Scientist: The target is a tail assembly chaperone from Micrococcaceae, possibly just one domain. Its site is mostly helical, with hydrophobic and charged side chains.

The target sequence is: MARAAAPKPKYLVVENVLKCQTPNGELSLPLTVKFGTVRKLMGGEEKTQFEEFEFFMSKIFSAANNKALDELDTADAAEILTEYSQALAARMSVSMGKSVGSADSSENTEGQ

The starting minibinder is: SREELEEAMRLFKRAFAEFEEREEELSEDDFEELARITHQFLVTFLEAFALMLAGEDEEVIERLIRRLFRLTRRFRRRLRQ

Colleague: Every structure and outcome here is a computed prediction about the interface, not a measurement. Residues are the binder's unless I assign them to the target.

Scientist: What do F12I, R36H and Q40L do?

Colleague: F12 rests on target M42, while R36 meets target M96, which Q40 grazes. Together the swaps are predicted to be severely damaging and are dropped. No reliable pose emerges, so contacts cannot explain why.

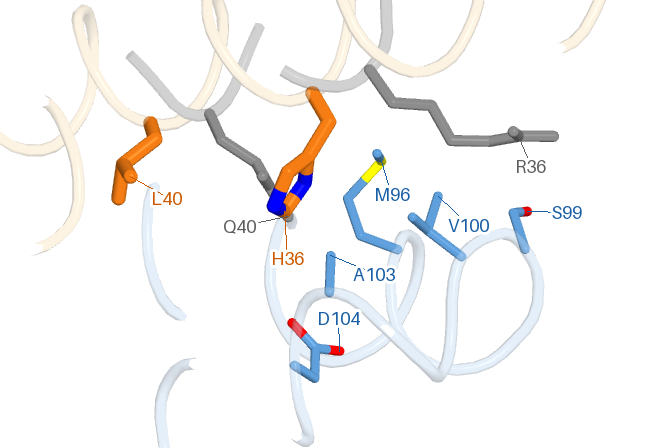
R36H and Q40L, overlaid on the starting pose near target M96, with old side chains gray, new ones orange and target residues blue. These views use one predicted model apiece and draw its polar contacts as dashes; a bond that most other predictions lack is treated as absent in the text.

Scientist: And R2E, T38S and V43A?

Colleague: R2 touches target Q49, T38 target F35 and V38, and V43 target L88 and A89. This step is expected to enhance affinity and becomes the running best. E2 and A43 keep those partners, S38 loosens its contacts, and E47 gains a hydrogen bond to target Q86. Smaller side chains may seat helix 2 better.

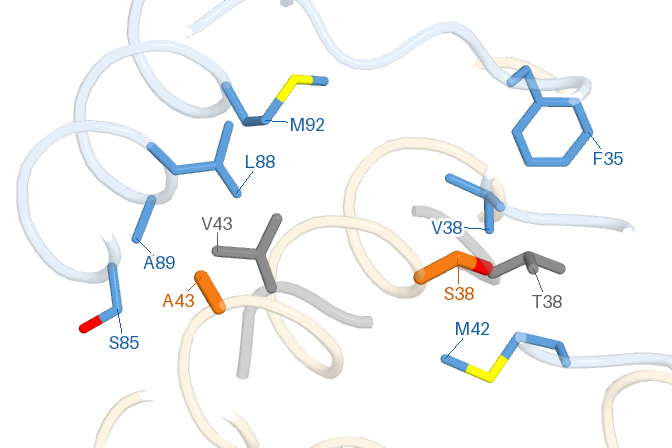
V43A and T38S beside target F35, V38, L88 and A89.

Scientist: What about H39L, L42G and A54D?

Colleague: H39 hydrogen-bonds to the target's V33 backbone, L42 nestles against target L41, M42 and F56, and A54 grazes target A78. The combination is predicted to be damaging and is discarded. L39 meets target V33 and M92 without that bond, and D54 presses on target A78, but G42 makes little contact. Glycine probably leaves a hydrophobic hollow unfilled.

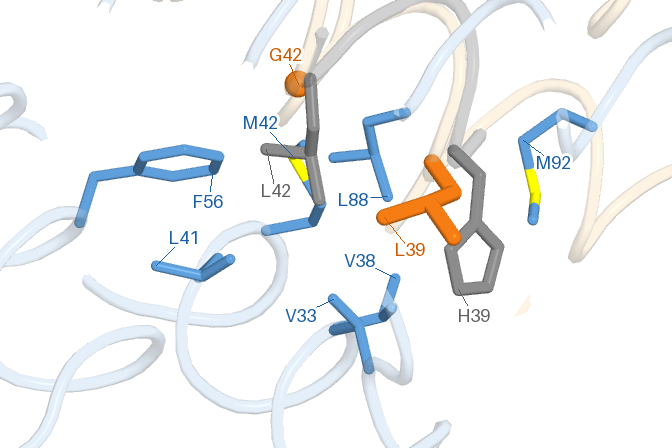
H39L and L42G among target V33, M42, F56 and M92.

Scientist: How do F12L and R78V fare?

Colleague: F12 lies on target M42; R78, on helix 3, has no lasting target contact. The pair is predicted to be tolerated, leaving the running best unchanged. L12 still reaches the methionine, so an aromatic ring seems dispensable there.

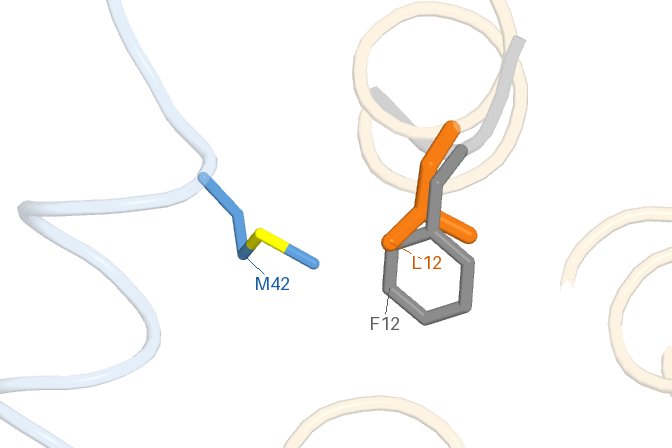
F12L next to target M42.

Scientist: And E6R with F49Y?

Colleague: E6 touches target T48 and hydrogen-bonds to the target's Q49 backbone; F49 contacts target Q49, F50 and F53. Expected affinity hardly moves, and neither is kept. R6 loses the bond and Y49 loses target F50, but L5 gains target Q49, perhaps compensating.

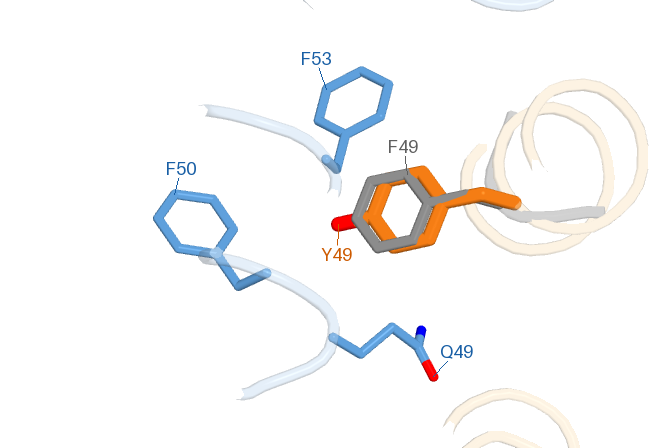
F49Y beside target Q49, F50 and F53.

Scientist: What if E6R comes with Q40L?

Colleague: E6 has that same backbone bond, and Q40 now lacks a steady partner. This pairing is predicted to be advantageous, so both carry forward. R6 forms a salt bridge with target E46, and L40 makes hydrophobic contact with target M92. Either could contribute.

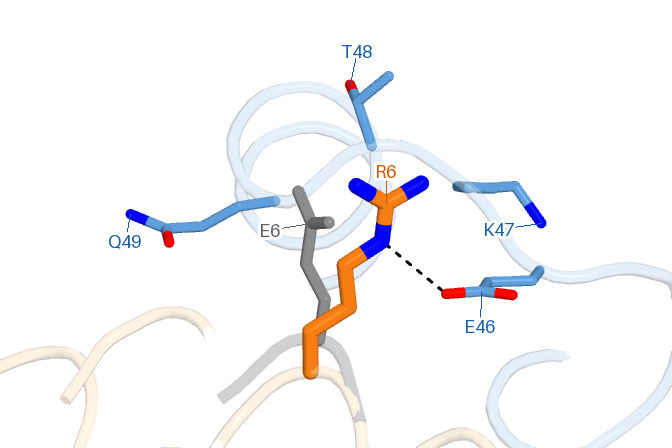
E6R near target E46 and Q49.

Scientist: What happens with L42F and A50G?

Colleague: L42 sits against target L41, M42 and F56, and A50 against target L81 and T82. These swaps are expected to reduce affinity and are dropped. F42 reaches target V33, I60 and L88 but leaves target M42, while G50 makes only faint contact. The ring may fit poorly, or glycine may weaken the helix and its packing.

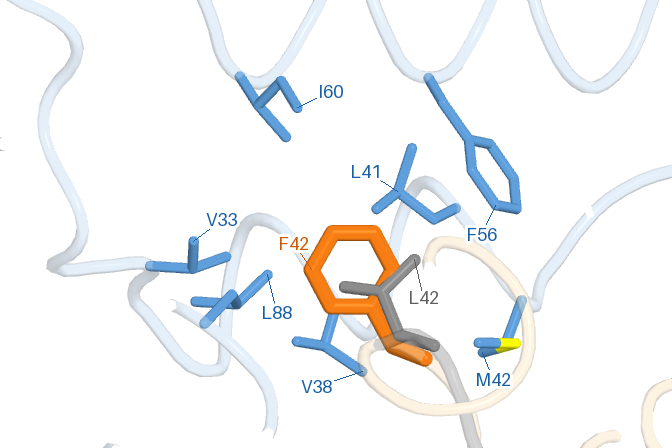
L42F among target V33, L41, F56, I60 and L88.

Scientist: How about F16I and E20I?

Colleague: On helix 1, F16 spans target F35, R39 and M42, and E20 forms a salt bridge with that arginine. A large drop in affinity is expected, so the running best stands. I16 retains only the methionine, and I20 cannot pair charges. Both losses plausibly matter.

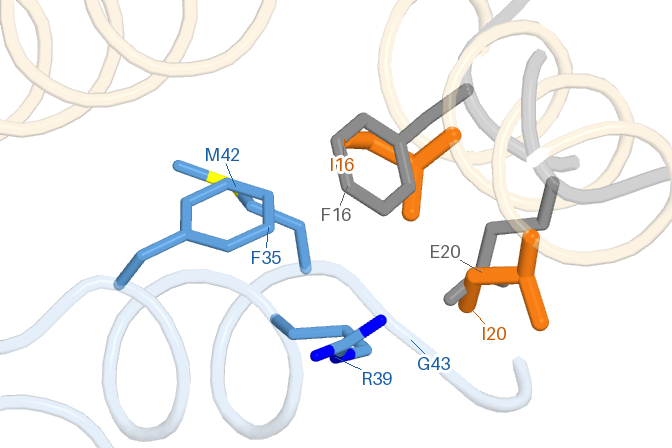
F16I and E20I facing target F35, R39 and M42.

Scientist: And reverting with E2R, L40Q and A43V?

Colleague: E2 touches target Q49, L40 target M92, and A43 target L88 and A89. The reversal is predicted to be damaging and is set aside. R2 and V43 keep those partners, Q40 only skims the target, and L51 loses target T82. Branched valine might shift helix 2, though no swap is isolated.

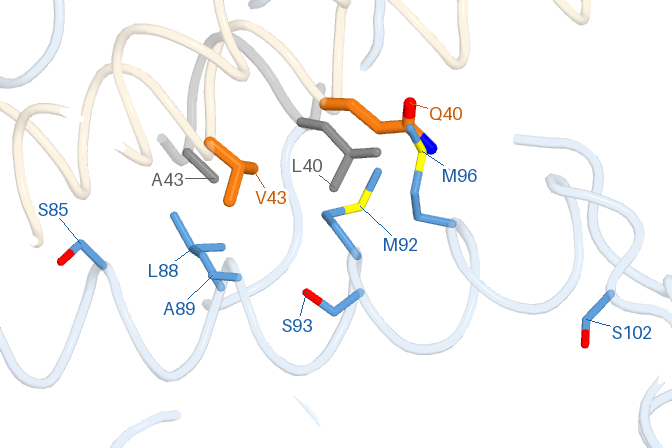
A43V and L40Q near target L88, A89 and M92.

Scientist: What does F16I do alongside R63N?

Colleague: F16 covers target F35, R39 and M42, whereas R63 on helix 3 has no steady target partner. This step is expected to reduce affinity and is not kept. I16 again holds only target M42. Backbone hydrogen bonds appear elsewhere, but R6 loses its salt bridge and L46 some packing. The missing broad ring is the likelier cause.

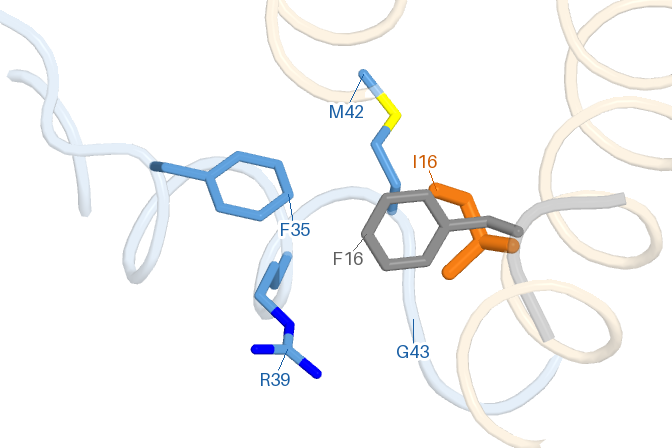
F16I beside target F35, R39 and M42.

Scientist: And L40Q with L42I?

Colleague: L40 leans on target M92, and L42 on target L41, M42 and F56. The swaps are predicted to be tolerated but are not adopted. Q40 makes little contact, while I42 keeps leucine's partners and adds target V38. A similarly sized aliphatic group apparently suits this hollow.

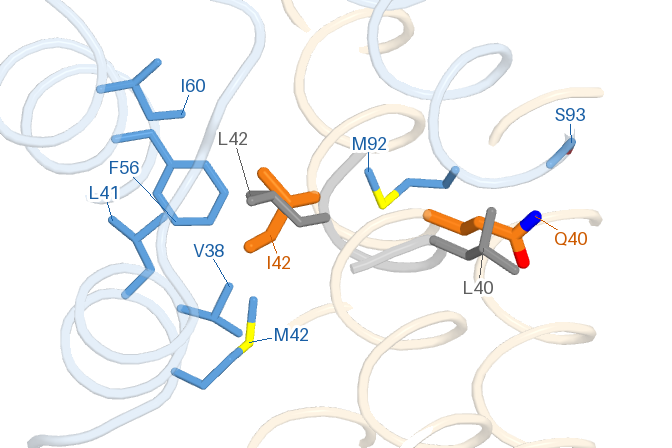
L42I and L40Q among target V38, L41, F56 and M92.

Scientist: What comes of A50Y and R67H?

Colleague: A50 tucks against target L81 and T82; R67 has no stable target contact. Affinity is expected to fall, so both are dropped. Y50 meets target F53, L81 and S85, while L46 loses target Y84 and S85, and R6 its salt bridge. Tyrosine's bulk may displace neighbouring packing.

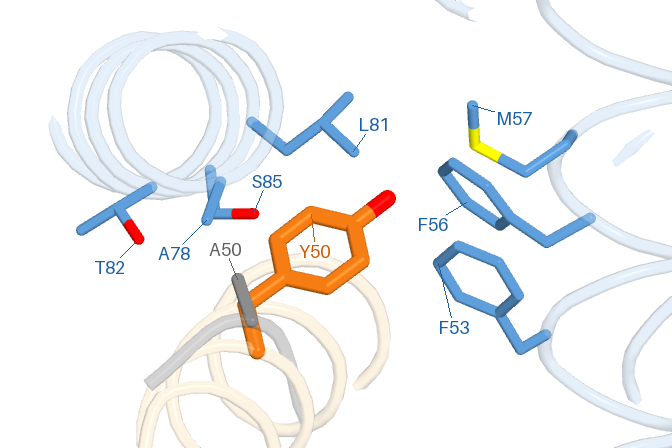
A50Y near target F53, L81, T82 and S85.

Scientist: How do R6F, E23Y and M52F fare?

Colleague: R6 and E23 form salt bridges with target E46 and R39 respectively, and M52 brushes target Q49. The trio is predicted to be damaging and is discarded. F6 lies against target Q49 and E52, but the other rings find no steady partner. That packing may not repay the lost charge pairs.

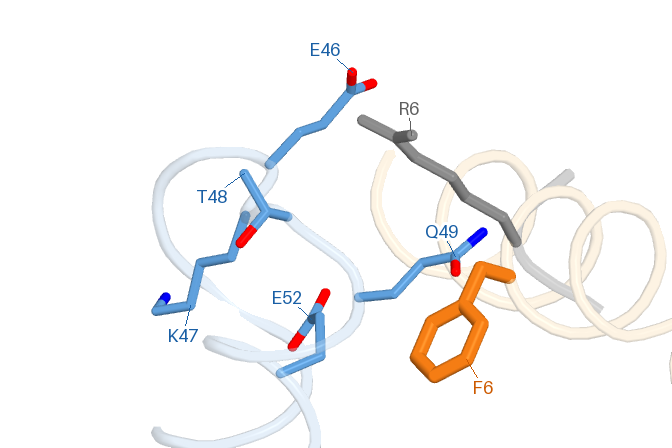
R6F beside target E46, Q49 and E52.

Scientist: And E2A, R6E and E23N?

Colleague: E2 touches target Q49, while R6 and E23 hold those same bridges. This set is predicted to be tolerated, and the running best stays. A2 keeps its contact, E6 regains its backbone bond to target Q49, and N23 grazes target R39. Neither bridge seems essential, perhaps because the restored bond compensates.

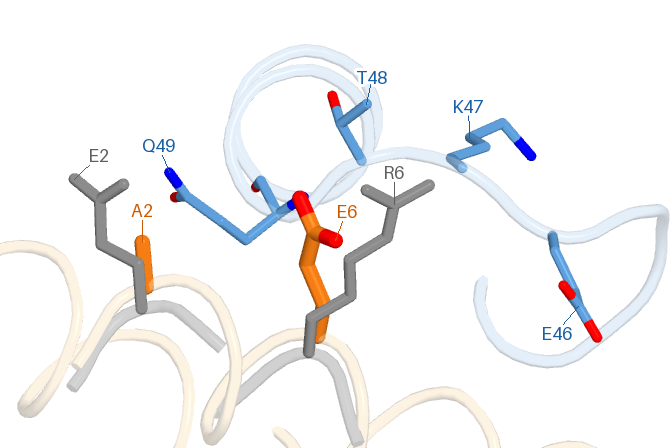
R6E and E2A near target E46, T48 and Q49.

Scientist: What about F41K with A43V?

Colleague: F41 covers target M42, and A43 meets target L88 and A89. The pair is expected to reduce affinity sharply and is rejected. There is no dependable pose to inspect. Since earlier designs dock with V43, I suspect the lysine, which puts charge beside a hydrophobic methionine.

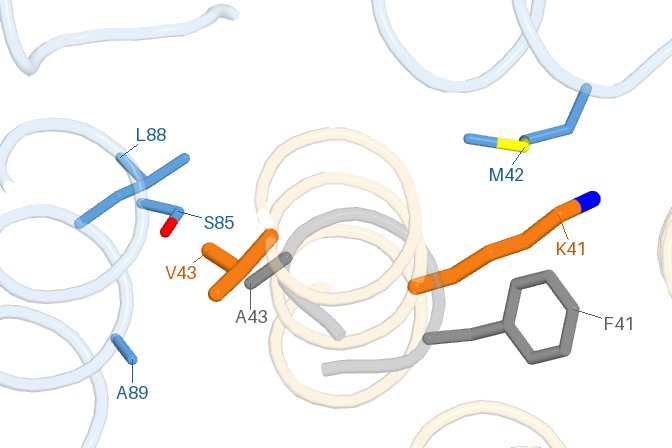
A43V and F41K with target M42, L88 and A89.

Scientist: And H39L with A54G?

Colleague: H39 now contacts target F35, V38 and M92, and A54 skims target A78. This step is predicted to be advantageous, and both swaps stay. L39 settles against target V33 and M92, G54 remains peripheral, F16 gains target V38, and R6 loses its bridge. Leucine plausibly suits this nonpolar patch, suggesting its companions caused the earlier setback with H39L.

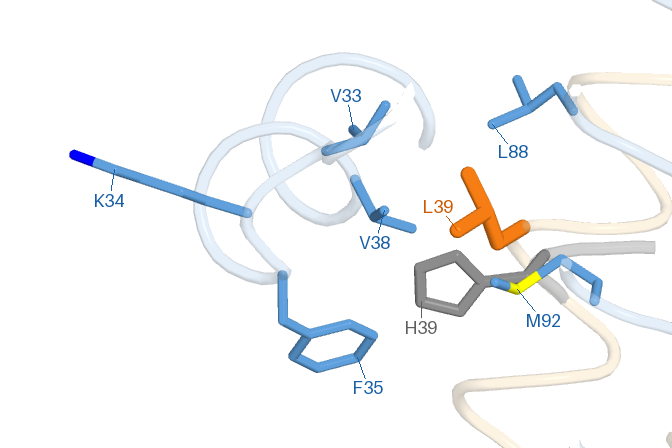
H39L among target V33, F35, V38 and M92.

Scientist: Which design is best overall?

Colleague: That one, carrying R2E, E6R, T38S, H39L, Q40L, V43A and A54G. Its interface is confidently modelled, and its expected affinity is far above the start's.

Its sequence is: SEEELREAMRLFKRAFAEFEEREEELSEDDFEELARISLLFLATFLEAFALMLGGEDEEVIERLIRRLFRLTRRFRRRLRQ

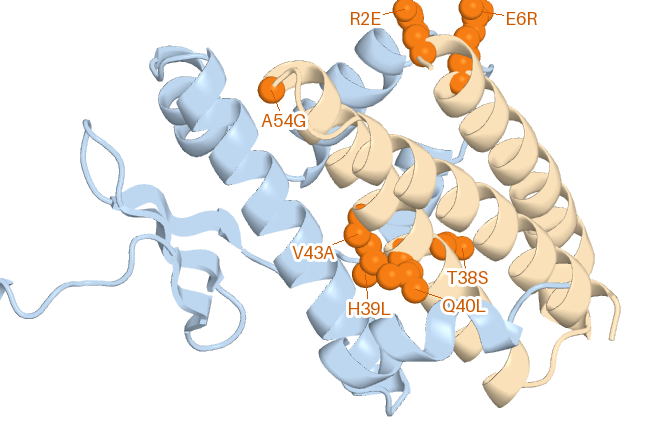
The final complex, with the target pale blue, the binder pale orange and changed side chains as orange spheres.

Scientist: So what does this target want from a binder?

Colleague: The predictions favor hydrophobic cover around target M42: phenylalanine at binder positions 16 and 41, phenylalanine or leucine at 12, and leucine or isoleucine at 42. Along helix 2, they favor leucine at 39, optionally at 40, and alanine at 43 and 50, with L46 and F49 against target F53. Acidic E20 facing target R39 looks worth keeping, while the bridges from 6 and 23 seem negotiable.

They disfavor losing the ring at 16, charge at 41, and glycine or large rings at 42 and 50. Because the swaps come in groups, each preference remains an inference.